# Swapping residues in a nanobody against a DUF4387 protein

The target is a DUF4387 domain-containing protein from Pseudomonadota.

Target sequence: MANLRDKVFKIRSKNAGPFTVTVDIFCRNQTNLKRILGLLDGDILSRLYNVEKDNFEIFEVPDLNVMKISFPRTHIQGSRLDRDMHGAQFAELLNEMELPDNF

Starting nanobody, numbered sequentially along the chain: EVQLVESGGGLVQPGGSLRLSCVGSGRTVRLLLVGWYRQAPGQEPEFLARITLYGTAKYADSVKGRFTISRDLAKSTVYLQMDYLKPEDTAVYYCNAVAAGSDNDAWGQGTQVTVSS

Predicted starting complex, target first:
């Protein structure tokens, strides 16, 4: 069973201020980017991050083969429920996502 | 290999409608991102619309409100419904797709749409 980390170059996440997370998916080439864009829409992201699908903003940077995803944090940075001050755990959820058959 | 075949083009009067189809075949394949483009003679190719595996659509401003992209996953088919057609919509229309398991995107051979009295 392949995970998303095995099919892209790398995935990073970070805080964009206290209320927002950004996740960058660095793809290996344009075809890889297009496959990821076709797979990771709001429905999948909503289930993964437990965020309403209308709250995701998805951007692409084609010249760099990057898909960028922005969404609100469930726990505000620095709250006592926040276990990841730098926002790195959000990338790990995508890294460990199992890909559908024959991806 | 994914093979794409467009159909549904033809001659239509201004104000008319056409529905284009893009069918994927060649083996059992899941089309992940499918888009429609067009090119008129002497012009650069123009992006029109695209749809994800789960149905999220994006449109170029030039066709928003007149064109609708949709898909039927069971038939590996993507449709472009074109309404209120104008002479400037005259072009060859192409579909492009990336499929699960593919290293390259695929292009159809194109279907001609002519809008004329």

Every structure and binding effect described here is a computational prediction rather than a measurement.

## L53Q

Problem: True or false: L53Q makes the nanobody a weaker binder of the target.

Solution: True, it is predicted to become much weaker. In the binder's CDR2 loop, L53 makes a backbone hydrogen bond with target G38. Glutamine could keep that bond, so this contact does not explain why the variant cannot be placed reliably. The parent sequence stays, as it does after every loss.

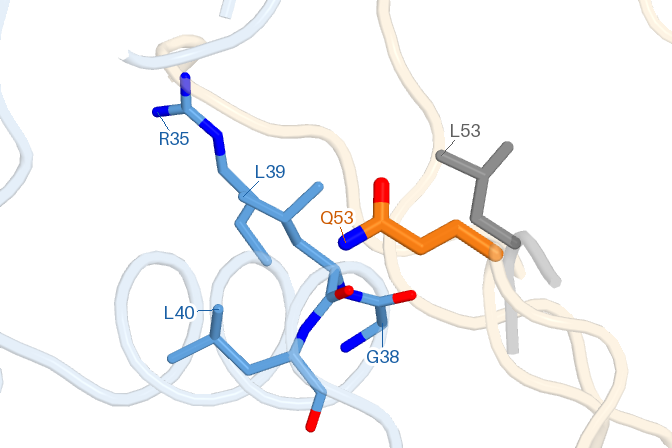
L53Q overlaid on the parent pose near target R35, G38, L39 and L40, with the old side chain gray, the new one orange and target residues blue. The close-ups each come from a single predicted structure, whose polar contacts are dashed; a bond that most other predictions lack is treated as absent in the text.

## V98Q + A99W

Problem: Does V98Q + A99W sacrifice binding strength?

Solution: Yes, a great deal of predicted strength is sacrificed. In CDR3, V98 rests against target K34 and R35, while A99 grazes R35. No convincing complex emerges, perhaps because both larger side chains crowd the target helix.

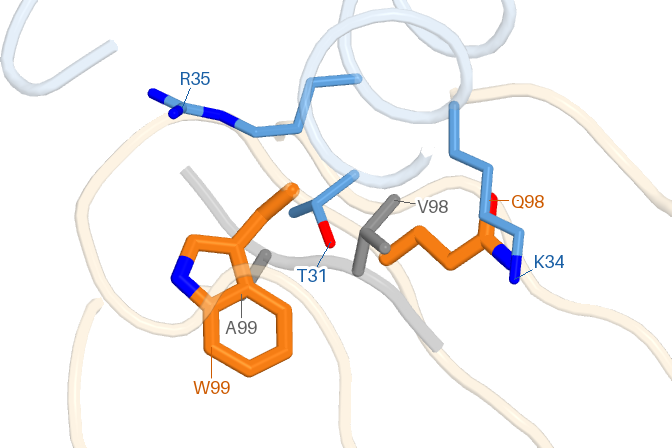
V98Q + A99W overlaid on the parent pose beside target T31, K34 and R35.

## G55H

Problem: Does G55H weaken the interaction between binder and target?

Solution: Yes, it weakens the modelled interaction. G55 in CDR2 only brushes target D41, and the variant's placement is uncertain. Glycine may permit a turn that histidine strains.

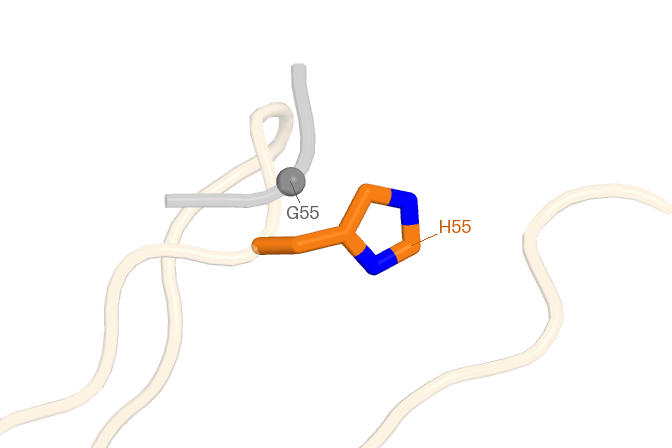
G55H, with no target residue close enough to be drawn.

## N96H

Problem: Can N96H be regarded as beneficial for engagement of the target?

Solution: No, it is predicted to be highly detrimental. N96 in CDR3 just reaches target K34, and the variant finds no dependable binding position. A ring may fit poorly where the smaller amide sits.

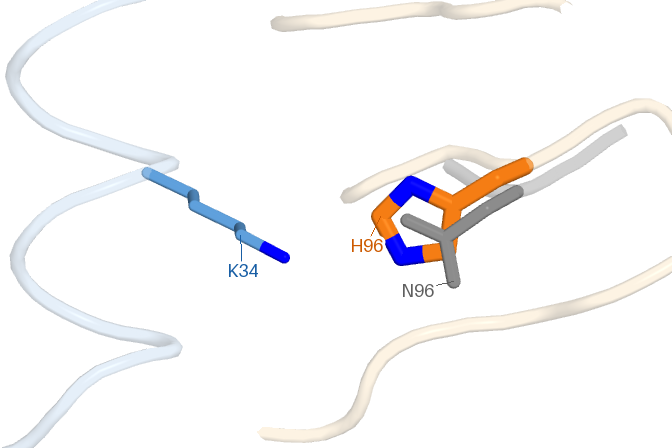
N96H beside target K34.

## T52Q + D105T

Problem: True or false: T52Q + D105T makes the nanobody a weaker binder.

Solution: True, computed binding falls sharply. T52 in CDR2 lies against target G38 and hydrogen-bonds to D41, while D105 in CDR3 forms a salt bridge with target K34. The variant has no reliable fit; glutamine's length, the lost charge or both could be responsible.

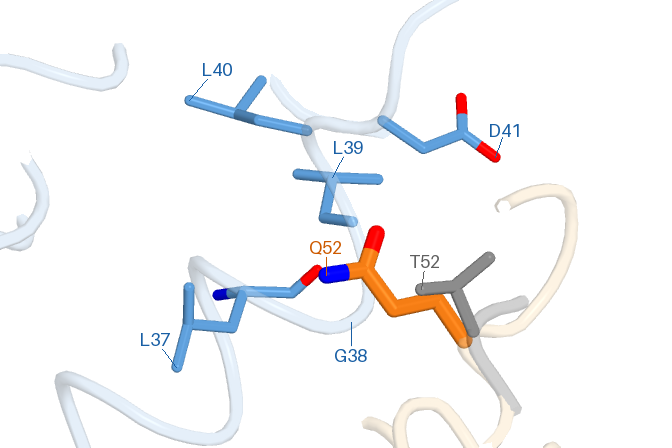
T52Q overlaid on the parent pose along target L37 through D41.

## L53Y + S102E

Problem: Does L53Y + S102E sacrifice binding strength?

Solution: Yes, predicted strength drops. Binder positions 53 and 102 keep their backbone hydrogen bonds to target G38 and R35, respectively. Y53 adds packing against target L39, and binder T56 against target D41. These contacts leave the loss unexplained: more contact need not mean a better design.

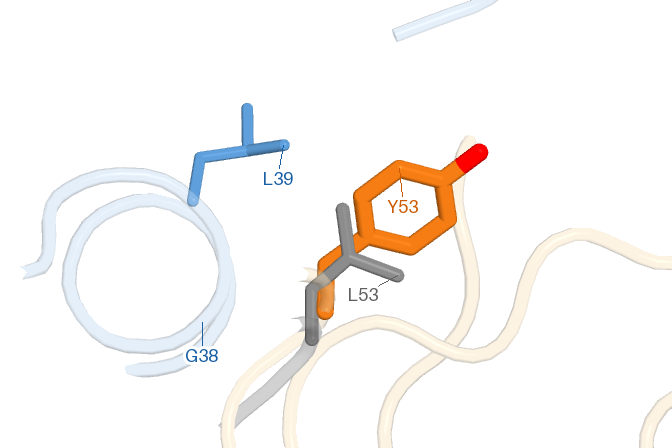
L53Y beside target G38 and L39.

## R50Y + G101D

Problem: Does R50Y + G101D weaken the interaction?

Solution: Yes, the predicted interaction weakens greatly. R50 in CDR2 pairs with the charge of target E60, and G101 in CDR3 bonds backbone to backbone with target N102. The variant's geometry is unresolved, but tyrosine cannot keep the salt bridge, and aspartate may restrict the loop.

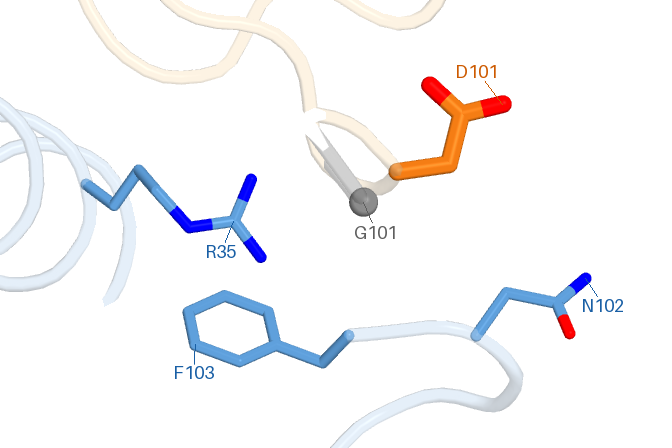
G101D near target R35, N102 and F103.

## R50S + D105E

Problem: Can R50S + D105E be regarded as beneficial for engagement?

Solution: No, it is predicted to be detrimental. Binder E105 keeps the salt bridge to target K34 and adds packing there, but S50 loses the bridge to target E60 and makes no lasting contact. That loss is the likelier cause, though neither swap is tested alone.

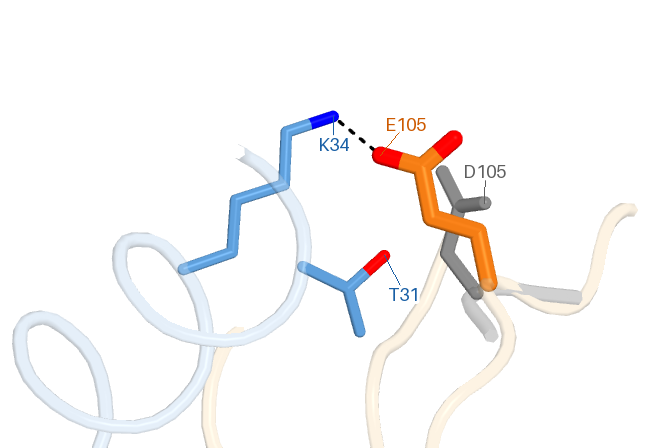
D105E beside target T31 and K34.

## G101S + S102E

Problem: True or false: G101S + S102E makes the nanobody a weaker binder.

Solution: True, it is expected to bind more weakly. In the parent sequence, these CDR3 residues use their backbones to bond with target N102 and R35. The variant cannot be positioned with confidence, possibly because the new side chains alter the loop's shape.

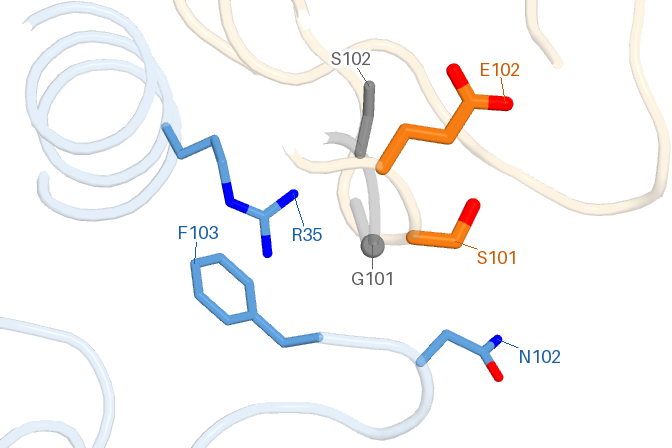
G101S + S102E near target R35, N102 and F103.

## R30I + D105P

Problem: Does R30I + D105P sacrifice binding strength?

Solution: Yes, computed strength falls steeply. R30 in CDR1 hydrogen-bonds to the backbone of target D101, and binder D105 pairs with target K34. Neither new side chain can do such polar work, which may be why no clear complex forms.

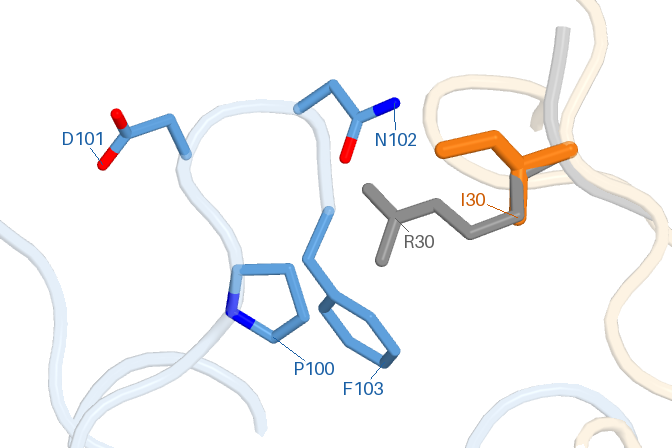
R30I near target P100 through F103.

## A100Y

Problem: Does A100Y weaken the interaction?

Solution: No, the predicted interaction tightens. A100 in CDR3 scarcely reaches target N102 and F103, whereas Y100 packs against both and against target P100. The broad ring plausibly covers surface at the target's C-terminal tail that a methyl group leaves bare. This variant becomes the parent sequence.

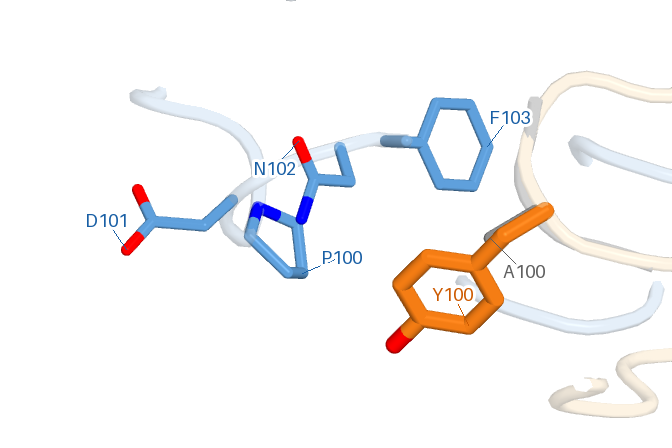
A100Y beside target P100 through F103.

## L33D

Problem: Can L33D be regarded as beneficial for engagement?

Solution: No, it is severely detrimental in the prediction. L33 in CDR1 nestles against target K34 and G38, and the variant has no trustworthy placement. Despite the nearby lysine, this spot seems to need nonpolar packing more than a negative charge.

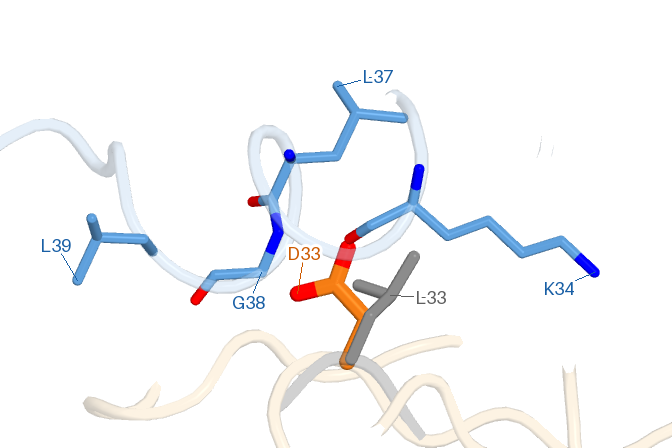
L33D overlaid on the parent pose near target K34, L37, G38 and L39.

## Y54K + K58I

Problem: True or false: Y54K + K58I makes the nanobody a weaker binder.

Solution: True, modelled binding becomes far weaker. In CDR2, Y54 lies against target D41 and I44, and K58 skims target E60. The variant settles into no clear pose. Losing the ring, or the positive charge near E60, could account for this.

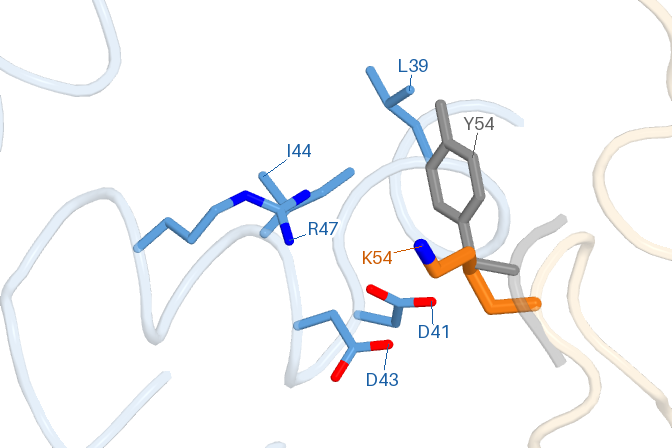
Y54K near target L39, D41, D43, I44 and R47.

## V98P

Problem: Does V98P sacrifice binding strength?

Solution: Yes, the predicted cost is large. Binder V98 packs against target K34 and R35, but with proline the complex is uncertain. Proline is similar in size, so its constrained backbone and missing amide hydrogen may be distorting CDR3.

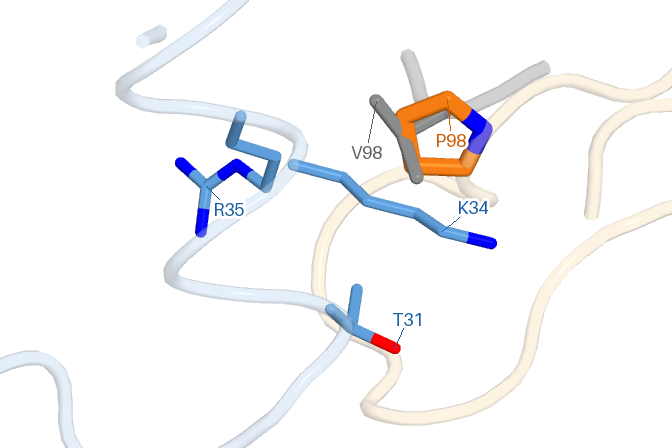
V98P overlaid on the parent pose beside target T31, K34 and R35.

## L33Y + Y100F

Problem: Does L33Y + Y100F weaken the interaction?

Solution: Yes, the computed interaction weakens. Binder F100 keeps the tyrosine's contacts, while Y33 holds target K34 but trades G38 for L37. Binder T52 stops packing against target D41, although CDR3 gains contacts with target T31 and R35. The larger residue at 33 may shift the fit, but the lost hydroxyl at 100 could also matter.

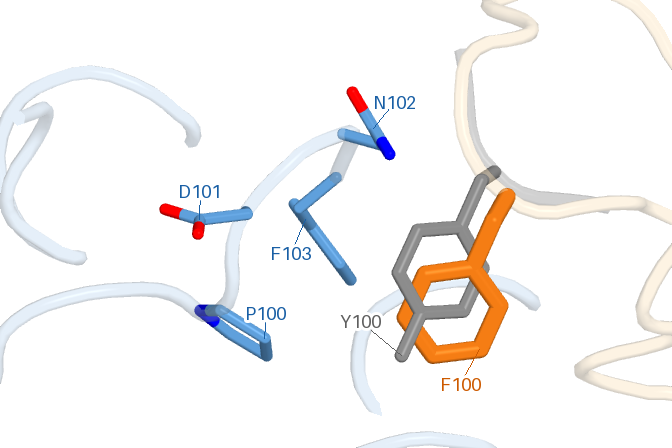
Y100F beside target P100 through F103.

## Y54F + D103T

Problem: Can Y54F + D103T be regarded as beneficial for engagement?

Solution: Yes, it is predicted to be beneficial. Binder F54 still packs against target D41 and I44, and T103, like the aspartate before it, only grazes target T31. The hydroxyl at 54 appears dispensable, but unchanged contacts cannot tell us which swap helps. Both enter the parent sequence.

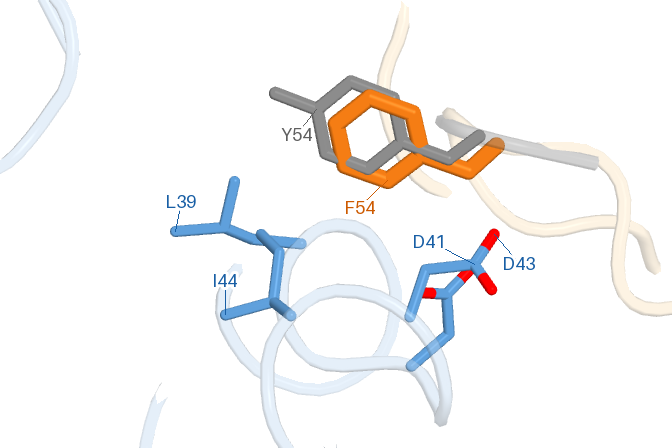
Y54F near target L39, D41, D43 and I44.

## F54M + D105N

Problem: True or false: F54M + D105N makes the nanobody a weaker binder.

Solution: True, predicted binding is much weaker. The swaps remove the ring resting on target D41 and I44 and the charge paired with target K34. Either could explain the lack of a well-defined complex.

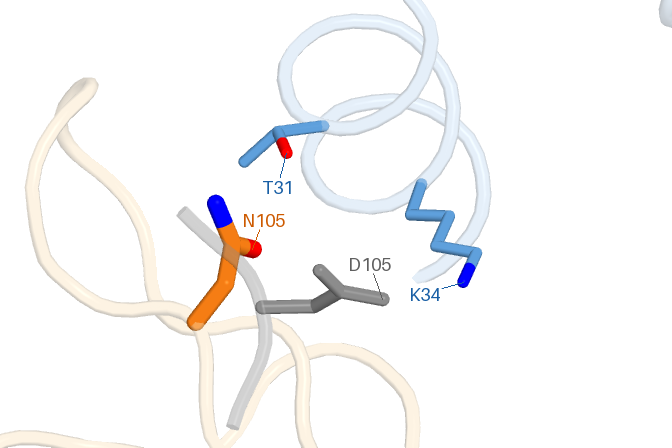
D105N overlaid on the parent pose beside target T31 and K34.

## What this target wants from a binder

The best design carries Y54F + A100Y + D103T. It is predicted to bind far better than the start, with moderate confidence in its interface.

Final sequence: EVQLVESGGGLVQPGGSLRLSCVGSGRTVRLLLVGWYRQAPGQEPEFLARITLFGTAKYADSVKGRFTISRDLAKSTVYLQMDYLKPEDTAVYYCNAVAYGSTNDAWGQGTQVTVSS

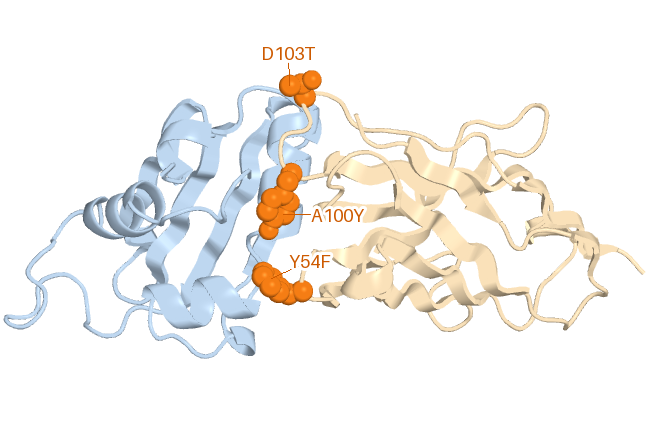
The final complex, with the target pale blue, the binder pale orange and the side chains of Y54F + A100Y + D103T as orange spheres.

The predictions favor aliphatic side chains at binder L32, L33 and V98 against the target helix bearing K34, R35 and G38. They also favor aromatic rings at binder 54, against target D41 and I44, and at binder 100, against the target's tail. Only the gain at 100 is traced to a single swap.

Polar partners complete the modelled interface. The binder's positive R50 and K58 pair with target E60, its T52 and T56 hydrogen-bond to target D41, and its N96 and acidic D105 hold target K34. Binder L53 and A99 add backbone hydrogen bonds.

On the binder, the predictions disfavor aspartate at 33, glutamine at 53, histidine at 55 or 96, and proline at 98. Every variant that removes the charge at 50 or 105, the ring at 54 or the glycine at 101 also fares worse, though that evidence comes only from paired swaps.